# Designing a nanobody against Pseudomonas CesT

A tyrosine, offering an aromatic ring and a hydroxyl group from a surface loop, is the landmark of this site on CesT, a Tir chaperone family protein from Pseudomonas. The binder is a 114-residue nanobody, numbered sequentially rather than by an antibody scheme. Every structure and binding effect here, however believable, is a prediction and not a measurement.

Target sequence: MMDSQAVDTQAFLDAFMTLMQECAMPLFEEARTYAQGAGLEVRLELHGAEKASPGLCLLVNYPDGQLEHGFNSCCITAEPSLQKVLHEDFYSDSNQRRVQRGKLASINQMVLHTRLATFFQTAFGLQPDYIAKQHPTGFW

Starting nanobody: QVQLVESGGGLVQAEGSLRLSCLVSGDISNFVDIGWYRQAPGKQREFVARINVGGSIYYADSVRGRFTISKDNSKKTLYLQMGSLQPEDTAVYYCRLLAGKTYWGQGTQVTVSS

Predicted starting complex, target first:
């Protein structure tokens, strides 16, 4: 029989993975489609509960594998021993990392759409119209 | 149909200056960024400078402080002001637009003599 600490950790991971599959994955797939339509290189990585850091990452880079730009990432991972969710964004051009811990409840549509909108604006100056409609002015 | 046409290249002495232009024609949707790349003989094409849709500007380390990228929206023209030119800057310079897909110009030759 698992002790009470092990049961609590497993219950956390089960709930986390459910939120990844039912809430986060659909939102991150929307973001992948958006970025691909803009012509960016995009990867979506899901790491299962058996991994040391279970979670979901969206990786977005300029096309043609231009390493000088590097990749940018928007990730959600579990910290099972702390029963916390880690929200982490990385921006390669500025070498900045933004980290915020939350409870499972921090995995919801409003929070994740806000994170994704901020991510695209910070990394590329983009504002996804499926989250908030915007027409860049600039060249045209 | 989107087209990019570079101009302003030529032969210049070391420490000299040149201004490159890239005229953009056609309808642009899903604009992400526009910039300059260059390719020296026998080398791979490399990033020089770009402006993204939010107006942020980025330079390669090898040109920072010597080159200035800018654009004129009314003329649909991207510029690269190149100063303190060195023989190592000798290359074909390409305009690149990322807008749903990647568009390249034909390039303009810049030759810096010692």
């Amino acid at each position: 029989m698992m002790d009470s600490q092990a049961v609590d950790t497993q219950a956390f991971l089960d709930a986390f993975m459910t939120l990844m599959q039912e809430c986060a994955m659909p939102l991150f797939e929307e973001a992948r489609t958006y970025a691909q339509g803009a012509g960016l290189e995009v990867r979506l990585e899901l790491h299962g509960a058996e991994k040391a850091s279970p979670g979901l990452c969206l990786l977005v880079n300029y096309p043609d594998g231009q390493l000088e730009h590097g990749f940018n990432s928007c990730c959600i991972t579990a910290e099972p021993s702390l029963q916390k969710v880690l929200h982490e964004d990385f921006y390669s051009d500025s070498n900045q990392r933004r980290v915020q811990r939350g409870k499972l409840a921090s995995i919801n549509q409003m929070v994740l759409h806000t994170r994704l909108a901020t991510f695209f604006q910070t990394a590329f100056g983009l504002q996804p119209d499926y989250i908030a409609k915007q027409h860049p002015t600039g060249f045209w | 149909q989107v087209q990019l046409v570079e101009s302003g290249g030529g032969l210049v002495q070391a420490e000299g200056s040149l201004r490159l232009s890239c005229l953009v024609s056609g309808d642009i949707s899903n604009f992400v960024d526009i910039g300059w790349y260059r390719q020296a003989p026998g080398k791979q094409r490399e990033f020089v400078a770009r402006i993204n849709v939010g107006g942020s500007i980025y330079y390669a380390d090898s040109v920072r402080g010597r080159f200035t990228i800018s654009k004129d929206n009314s003329k649909k023209t991207l510029y690269l002001q190149m100063g303190s030119l060195q023989p190592e800057d000798t290359a074909v310079y390409y305009c690149r637009l990322l807008a749903g897909k990647t568009y390249w110009g034909q390039g303009t030759q810049v030759t810096v003599s010692s």

That tyrosine is the target's Y62, which the nanobody initially touches with D33, R50 and L98. Nearby on the target lie A38, the acidic D64 and D93, and a helix ending at F124. Each step mutates the current lead, the best nanobody so far, and is compared with it.

## Step 1: Y58H

What happens when a CDR2 tyrosine becomes histidine?

Result: The design ranks far better and becomes the current lead. Like the tyrosine, H58 packs against the target's D93, and its smaller, polar ring may suit that acidic neighbour better. Framework residues K71 and N73 also lose their contacts with the target's F139, so the cause may not be purely local.

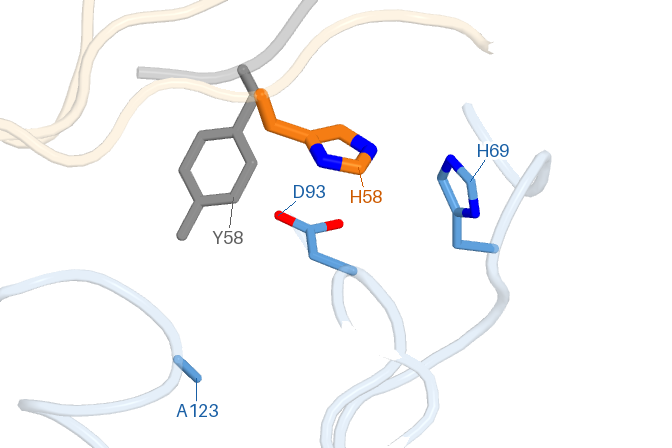
Y58H near the target's H69, D93 and A123, with the old side chain gray, the new one orange and target residues blue. Here and below, any dashes link polar atoms that lie close in one sampled model; the description keeps to bonds found in a majority of the models.

## Step 2: G100Y

What does a tyrosine in place of this CDR3 glycine do?

Result: The modelled interaction gets much weaker. G100 makes a backbone-to-backbone hydrogen bond with the target's A38, whereas the variant has no reliable placement. Such a close approach may leave little room for a side chain.

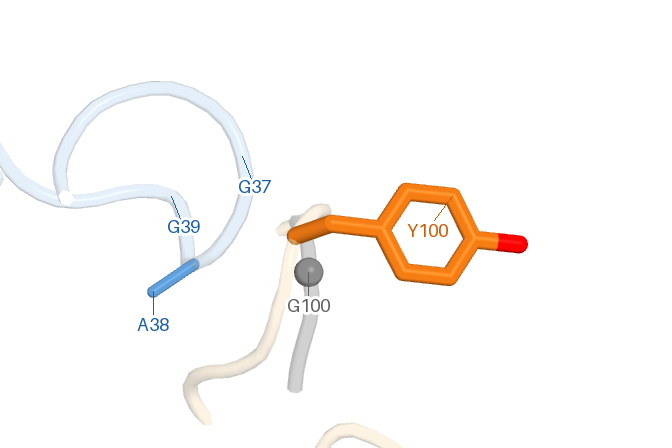
G100Y, overlaid on the lead's pose, near the target's G37, A38 and G39.

## Step 3: R50Q/R96F

How does the design fare with two arginines replaced, in CDR2 and CDR3?

Result: It ranks far worse. R50 packs on the target's Y62 and forms a salt bridge with D93, while R96 pairs with the target's D64. Neither replacement is charged, which may explain why no convincing complex emerges, though the pair cannot apportion blame.

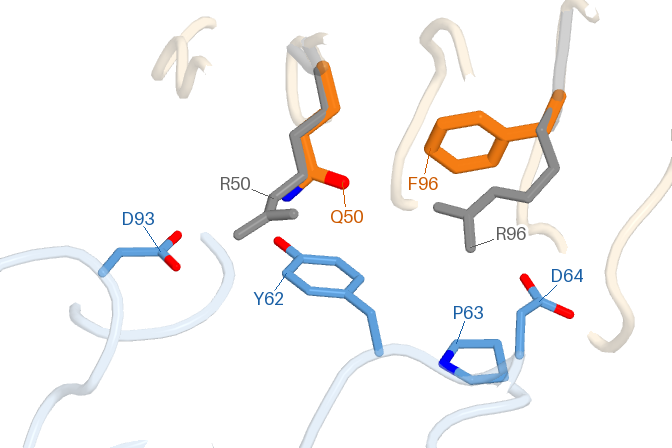
R50Q/R96F, superimposed on the lead's pose, near the target's Y62, P63, D64 and D93.

## Step 4: V32T/T102Y

What follows from threonine in CDR1 and tyrosine in CDR3?

Result: The modelled interaction weakens sharply, and the binding position becomes uncertain. V32 rests on the target's A38, and T102 only grazes its P63. Threonine puts a hydroxyl into a nonpolar contact and tyrosine adds bulk, so either could be responsible.

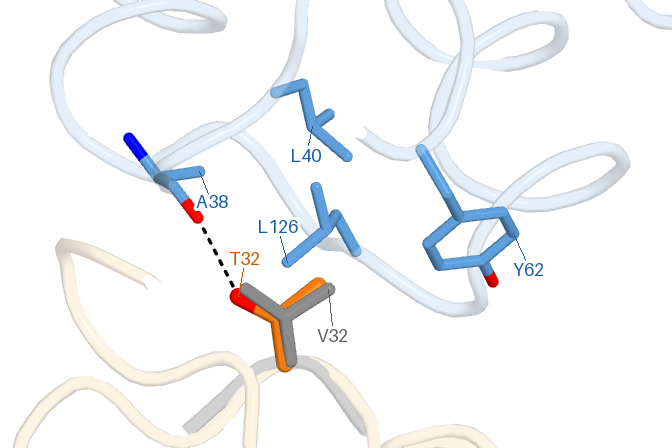
V32T near the target's A38, L40, Y62 and L126.

## Step 5: R96G

What is the effect of removing this CDR3 side chain?

Result: The variant ranks worse. The salt bridge to the target's D64 disappears, and G96 makes no lasting contact. The nanobody's L98 gains packing against the target's L40, apparently too little to repay the lost charge pair.

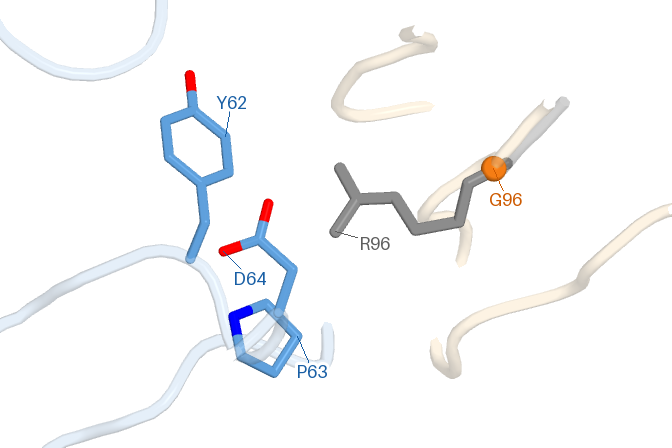
R96G near the target's Y62, P63 and D64.

## Step 6: R50M

How does methionine compare with arginine in CDR2?

Result: A much weaker modelled interaction follows, with no dependable pose. Methionine is long enough that it might pack on the target's Y62 as R50 does, but it cannot form the salt bridge with D93. Together with step 3, this suggests that the charge matters.

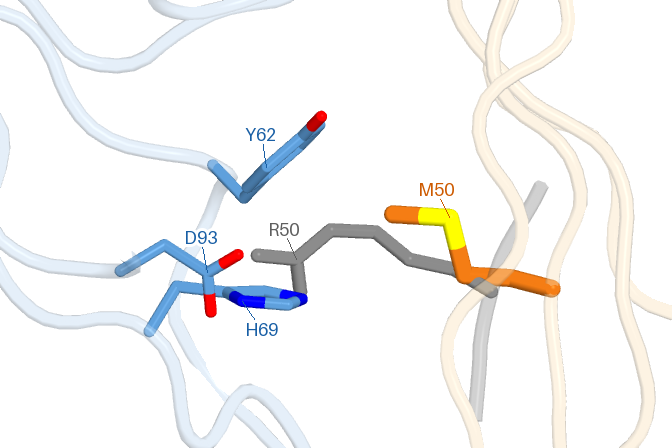
R50M near the target's Y62, H69 and D93.

## Step 7: R96L/G100M

What do two hydrophobic substitutions in CDR3 bring?

Result: The pair ranks far worse, and the nanobody cannot be placed with confidence. Leucine cannot pair with the target's D64 as R96 does, and methionine may crowd the backbone bond to its A38. Both positions have already proved sensitive individually.

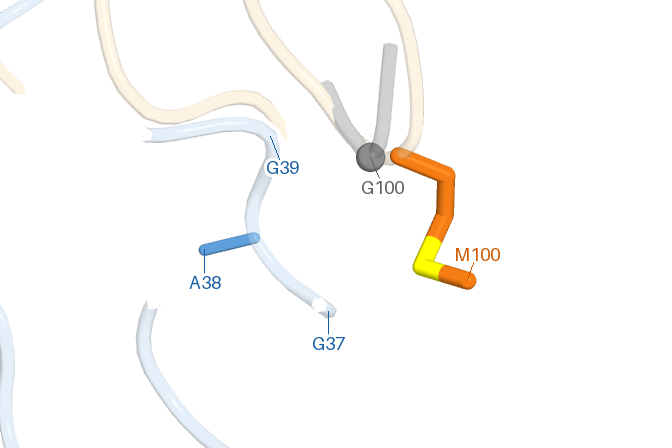
G100M, laid over the lead's pose, near the target's G37, A38 and G39.

## Step 8: I28L/L98K

What happens with leucine in CDR1 and lysine in CDR3?

Result: The modelled interaction becomes far weaker, leaving the pose unresolved. I28 merely brushes the target's G138, while L98 packs against its G39, Y62 and P63. A charge on that largely nonpolar patch is the likelier culprit, but the mutations are not separated.

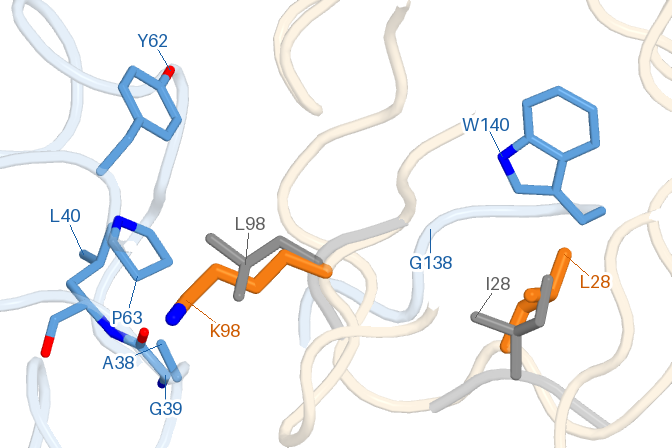
I28L/L98K, overlaid on the lead's pose, near the target's G39, Y62, P63, G138 and W140.

## Step 9: D33A

How does trimming a CDR1 aspartate to alanine affect the design?

Result: It ranks far worse. D33 packs against the target's Y62, and with alanine no trustworthy pose is found. The shorter side chain may offer less support, although this one contact does not fully explain so large a drop.

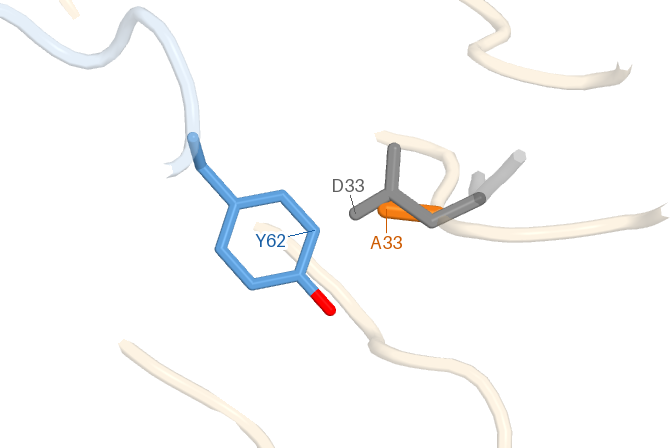
D33A beside the target's Y62.

## Step 10: G100F

What does phenylalanine do at this CDR3 position?

Result: The modelled interaction is much weaker, with no settled position on the target. Phenylalanine lacks tyrosine's hydroxyl yet fares similarly, pointing to bulk or lost glycine flexibility where the nanobody's backbone bonds to the target's A38.

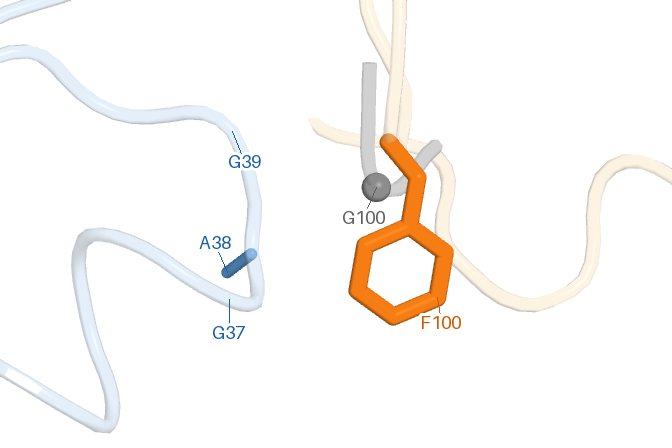
G100F near the target's G37, A38 and G39.

## Step 11: I28T/D33A

How do threonine and alanine perform together in CDR1?

Result: This combination ranks far worse, and its placement is unreliable. The lead's I28 hardly reaches the target's G138, while D33 lies against its Y62. Since D33A alone has a similar outcome, little can be inferred about I28T.

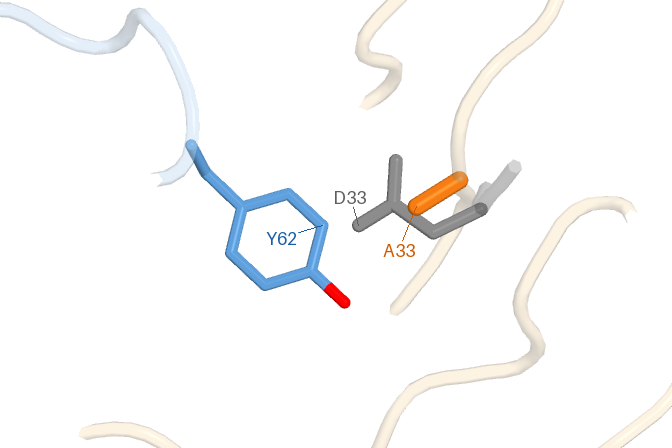
D33A next to the target's Y62.

## Step 12: D33G

What if the CDR1 aspartate becomes glycine?

Result: The modelled interaction weakens greatly, and no clear pose remains. Glycine has no side chain to lay against the target's Y62 as D33 does, and it may also loosen the loop.

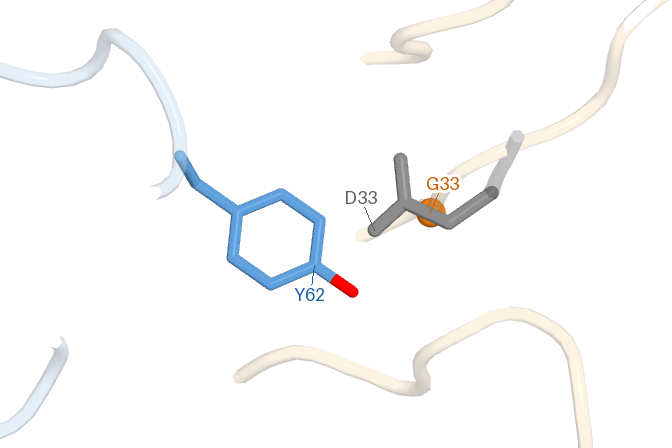
D33G beside the target's Y62.

## Step 13: N52Y

How does a tyrosine compare with this CDR2 asparagine?

Result: The design ranks far worse and loses its well-defined pose. N52 packs on the target's F124 and hydrogen-bonds to its backbone. A compact amide suits the exposed backbone at a helix end, and a much larger ring probably cannot reproduce that geometry.

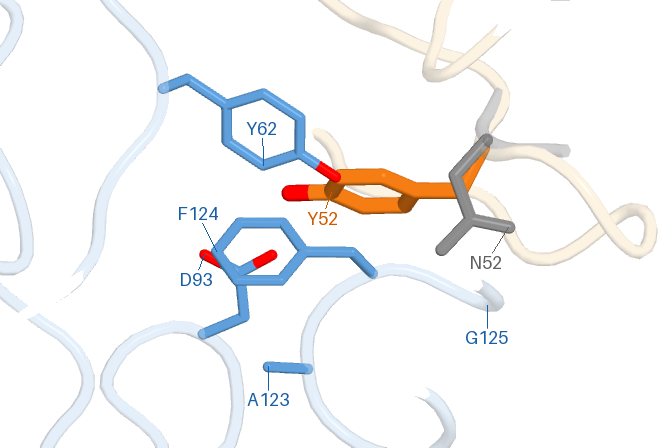
N52Y, superimposed on the lead's pose, near the target's Y62, D93, A123, F124 and G125.

## Step 14: L98A

What comes of shortening this CDR3 leucine?

Result: The modelled interaction gets far weaker, with no credible placement. L98 spans the target's G39, Y62 and P63. Alanine is also nonpolar but presumably too short to cover them, so size appears to count.

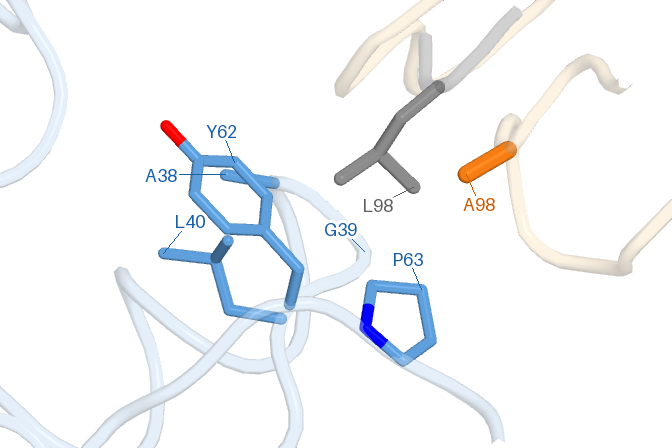
L98A near the target's A38, G39, L40, Y62 and P63.

## Step 15: R96F

How does this CDR3 phenylalanine fare by itself?

Result: It ranks worse. F96 gives up the salt bridge to the target's D64 and finds no stable contact instead. The loss is milder than in step 3, implying that R50Q adds to the damage there.

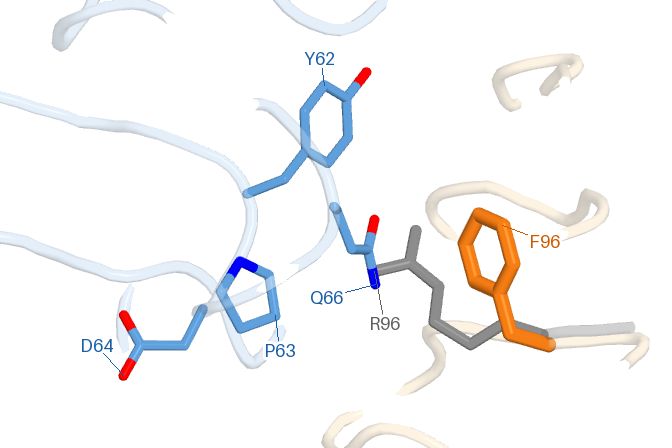
R96F near the target's Y62, P63, D64 and Q66.

## Step 16: G100R

What does a flexible, charged side chain do in place of the CDR3 glycine?

Result: Arginine makes the modelled interaction much weaker, and the pose is uncertain. Aromatic and charged replacements now share this outcome, suggesting that the backbone bond to the target's A38 favors glycine's small size or flexibility.

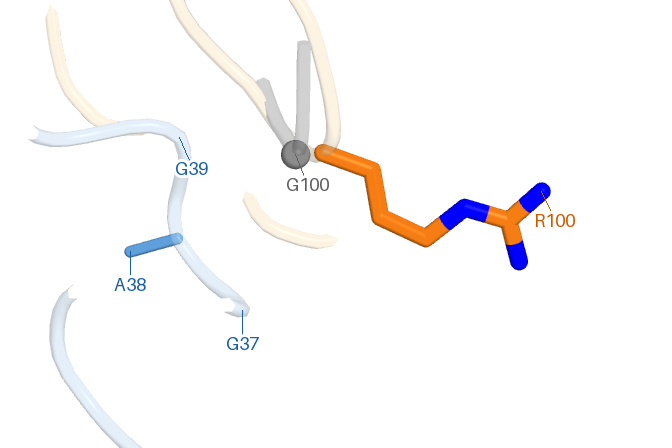
G100R, laid over the lead's pose, near the target's G37, A38 and G39.

## Step 17: D33V/L98W

What happens with valine in CDR1 and tryptophan in CDR3?

Result: The variant ranks far worse, without a convincing pose. D33 and L98 both touch the target's Y62. Tryptophan may overfill the space beside its G39 and P63, and branched valine may fit poorly, but neither effect is isolated.

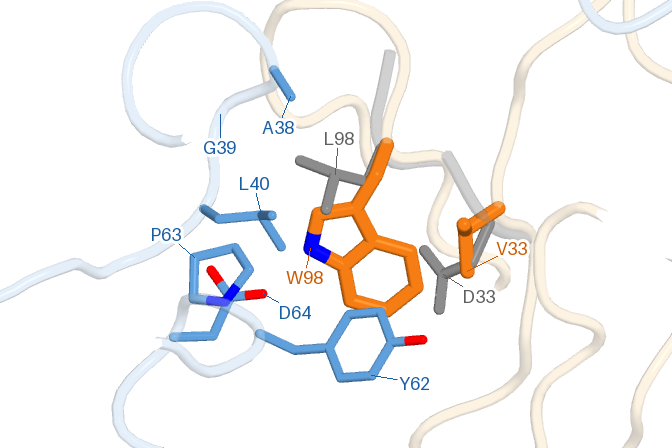
D33V/L98W, overlaid on the lead's pose, near the target's G39, Y62, P63 and D64.

## Step 18: D33A/S56Q

How do alanine in CDR1 and glutamine in CDR2 perform together?

Result: The modelled interaction gets stronger, and this design becomes the current lead. A33 still packs on the target's Y62. Whereas S56 has no steady contact, the longer Q56 hydrogen-bonds to the backbone of the target's T122, and R96 gains a bond to the backbone of its P63.

Comparison with step 9 shows that S56Q turns the result around when alanine is present, plausibly by adding an anchor. S56Q is never tested alone, so whether D33A contributes is unknown.

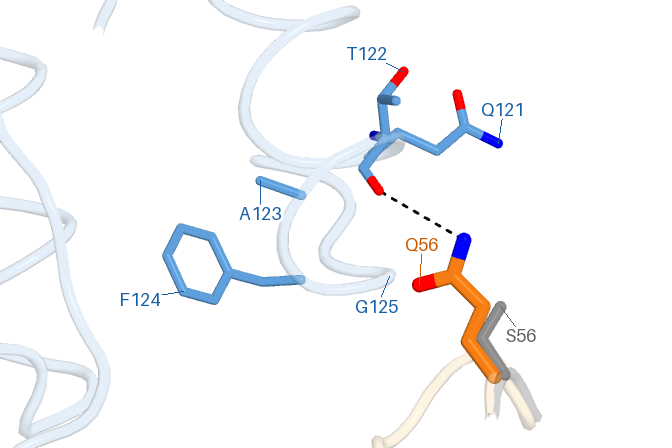
S56Q near the target's Q121, T122, A123, F124 and G125.

## The final design: D33A/S56Q/Y58H

The best design overall keeps the mutations of steps 1 and 18. It ranks far better than the start, and its interface is predicted with confidence.

Final nanobody: QVQLVESGGGLVQAEGSLRLSCLVSGDISNFVAIGWYRQAPGKQREFVARINVGGQIHYADSVRGRFTISKDNSKKTLYLQMGSLQPEDTAVYYCRLLAGKTYWGQGTQVTVSS

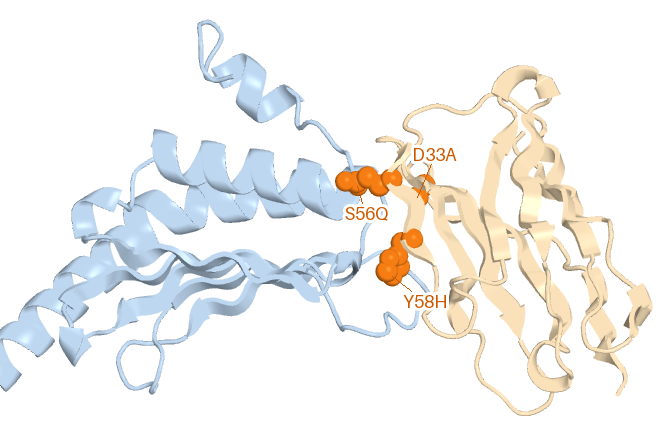
The whole final complex, with the target pale blue, the nanobody pale orange and the side chains that differ from the start as orange spheres.

## What this target wants

The predictions favor a nanobody that surrounds the target's Y62 and meets the nearby acids with suitable partners. R50 supplies both packing on Y62 and a positive charge for D93, where H58 is preferred to tyrosine. Arginine is also favored at binder position 96, beside the target's P63 and D64.

Binder position 98 favors a medium-sized hydrophobic side chain, leucine, over the target's G39, Y62 and P63. The nonpolar V32 and the backbone of G100 meet the target's A38. At the target's helix end, two amides, N52 and Q56, bond to the backbone of F124 and T122.

The modelled outcomes argue against removing either arginine, shrinking L98, or putting large side chains at binder positions 52 and 100. Mutations at position 33 call for caution, since alanine comes out ahead only alongside Q56.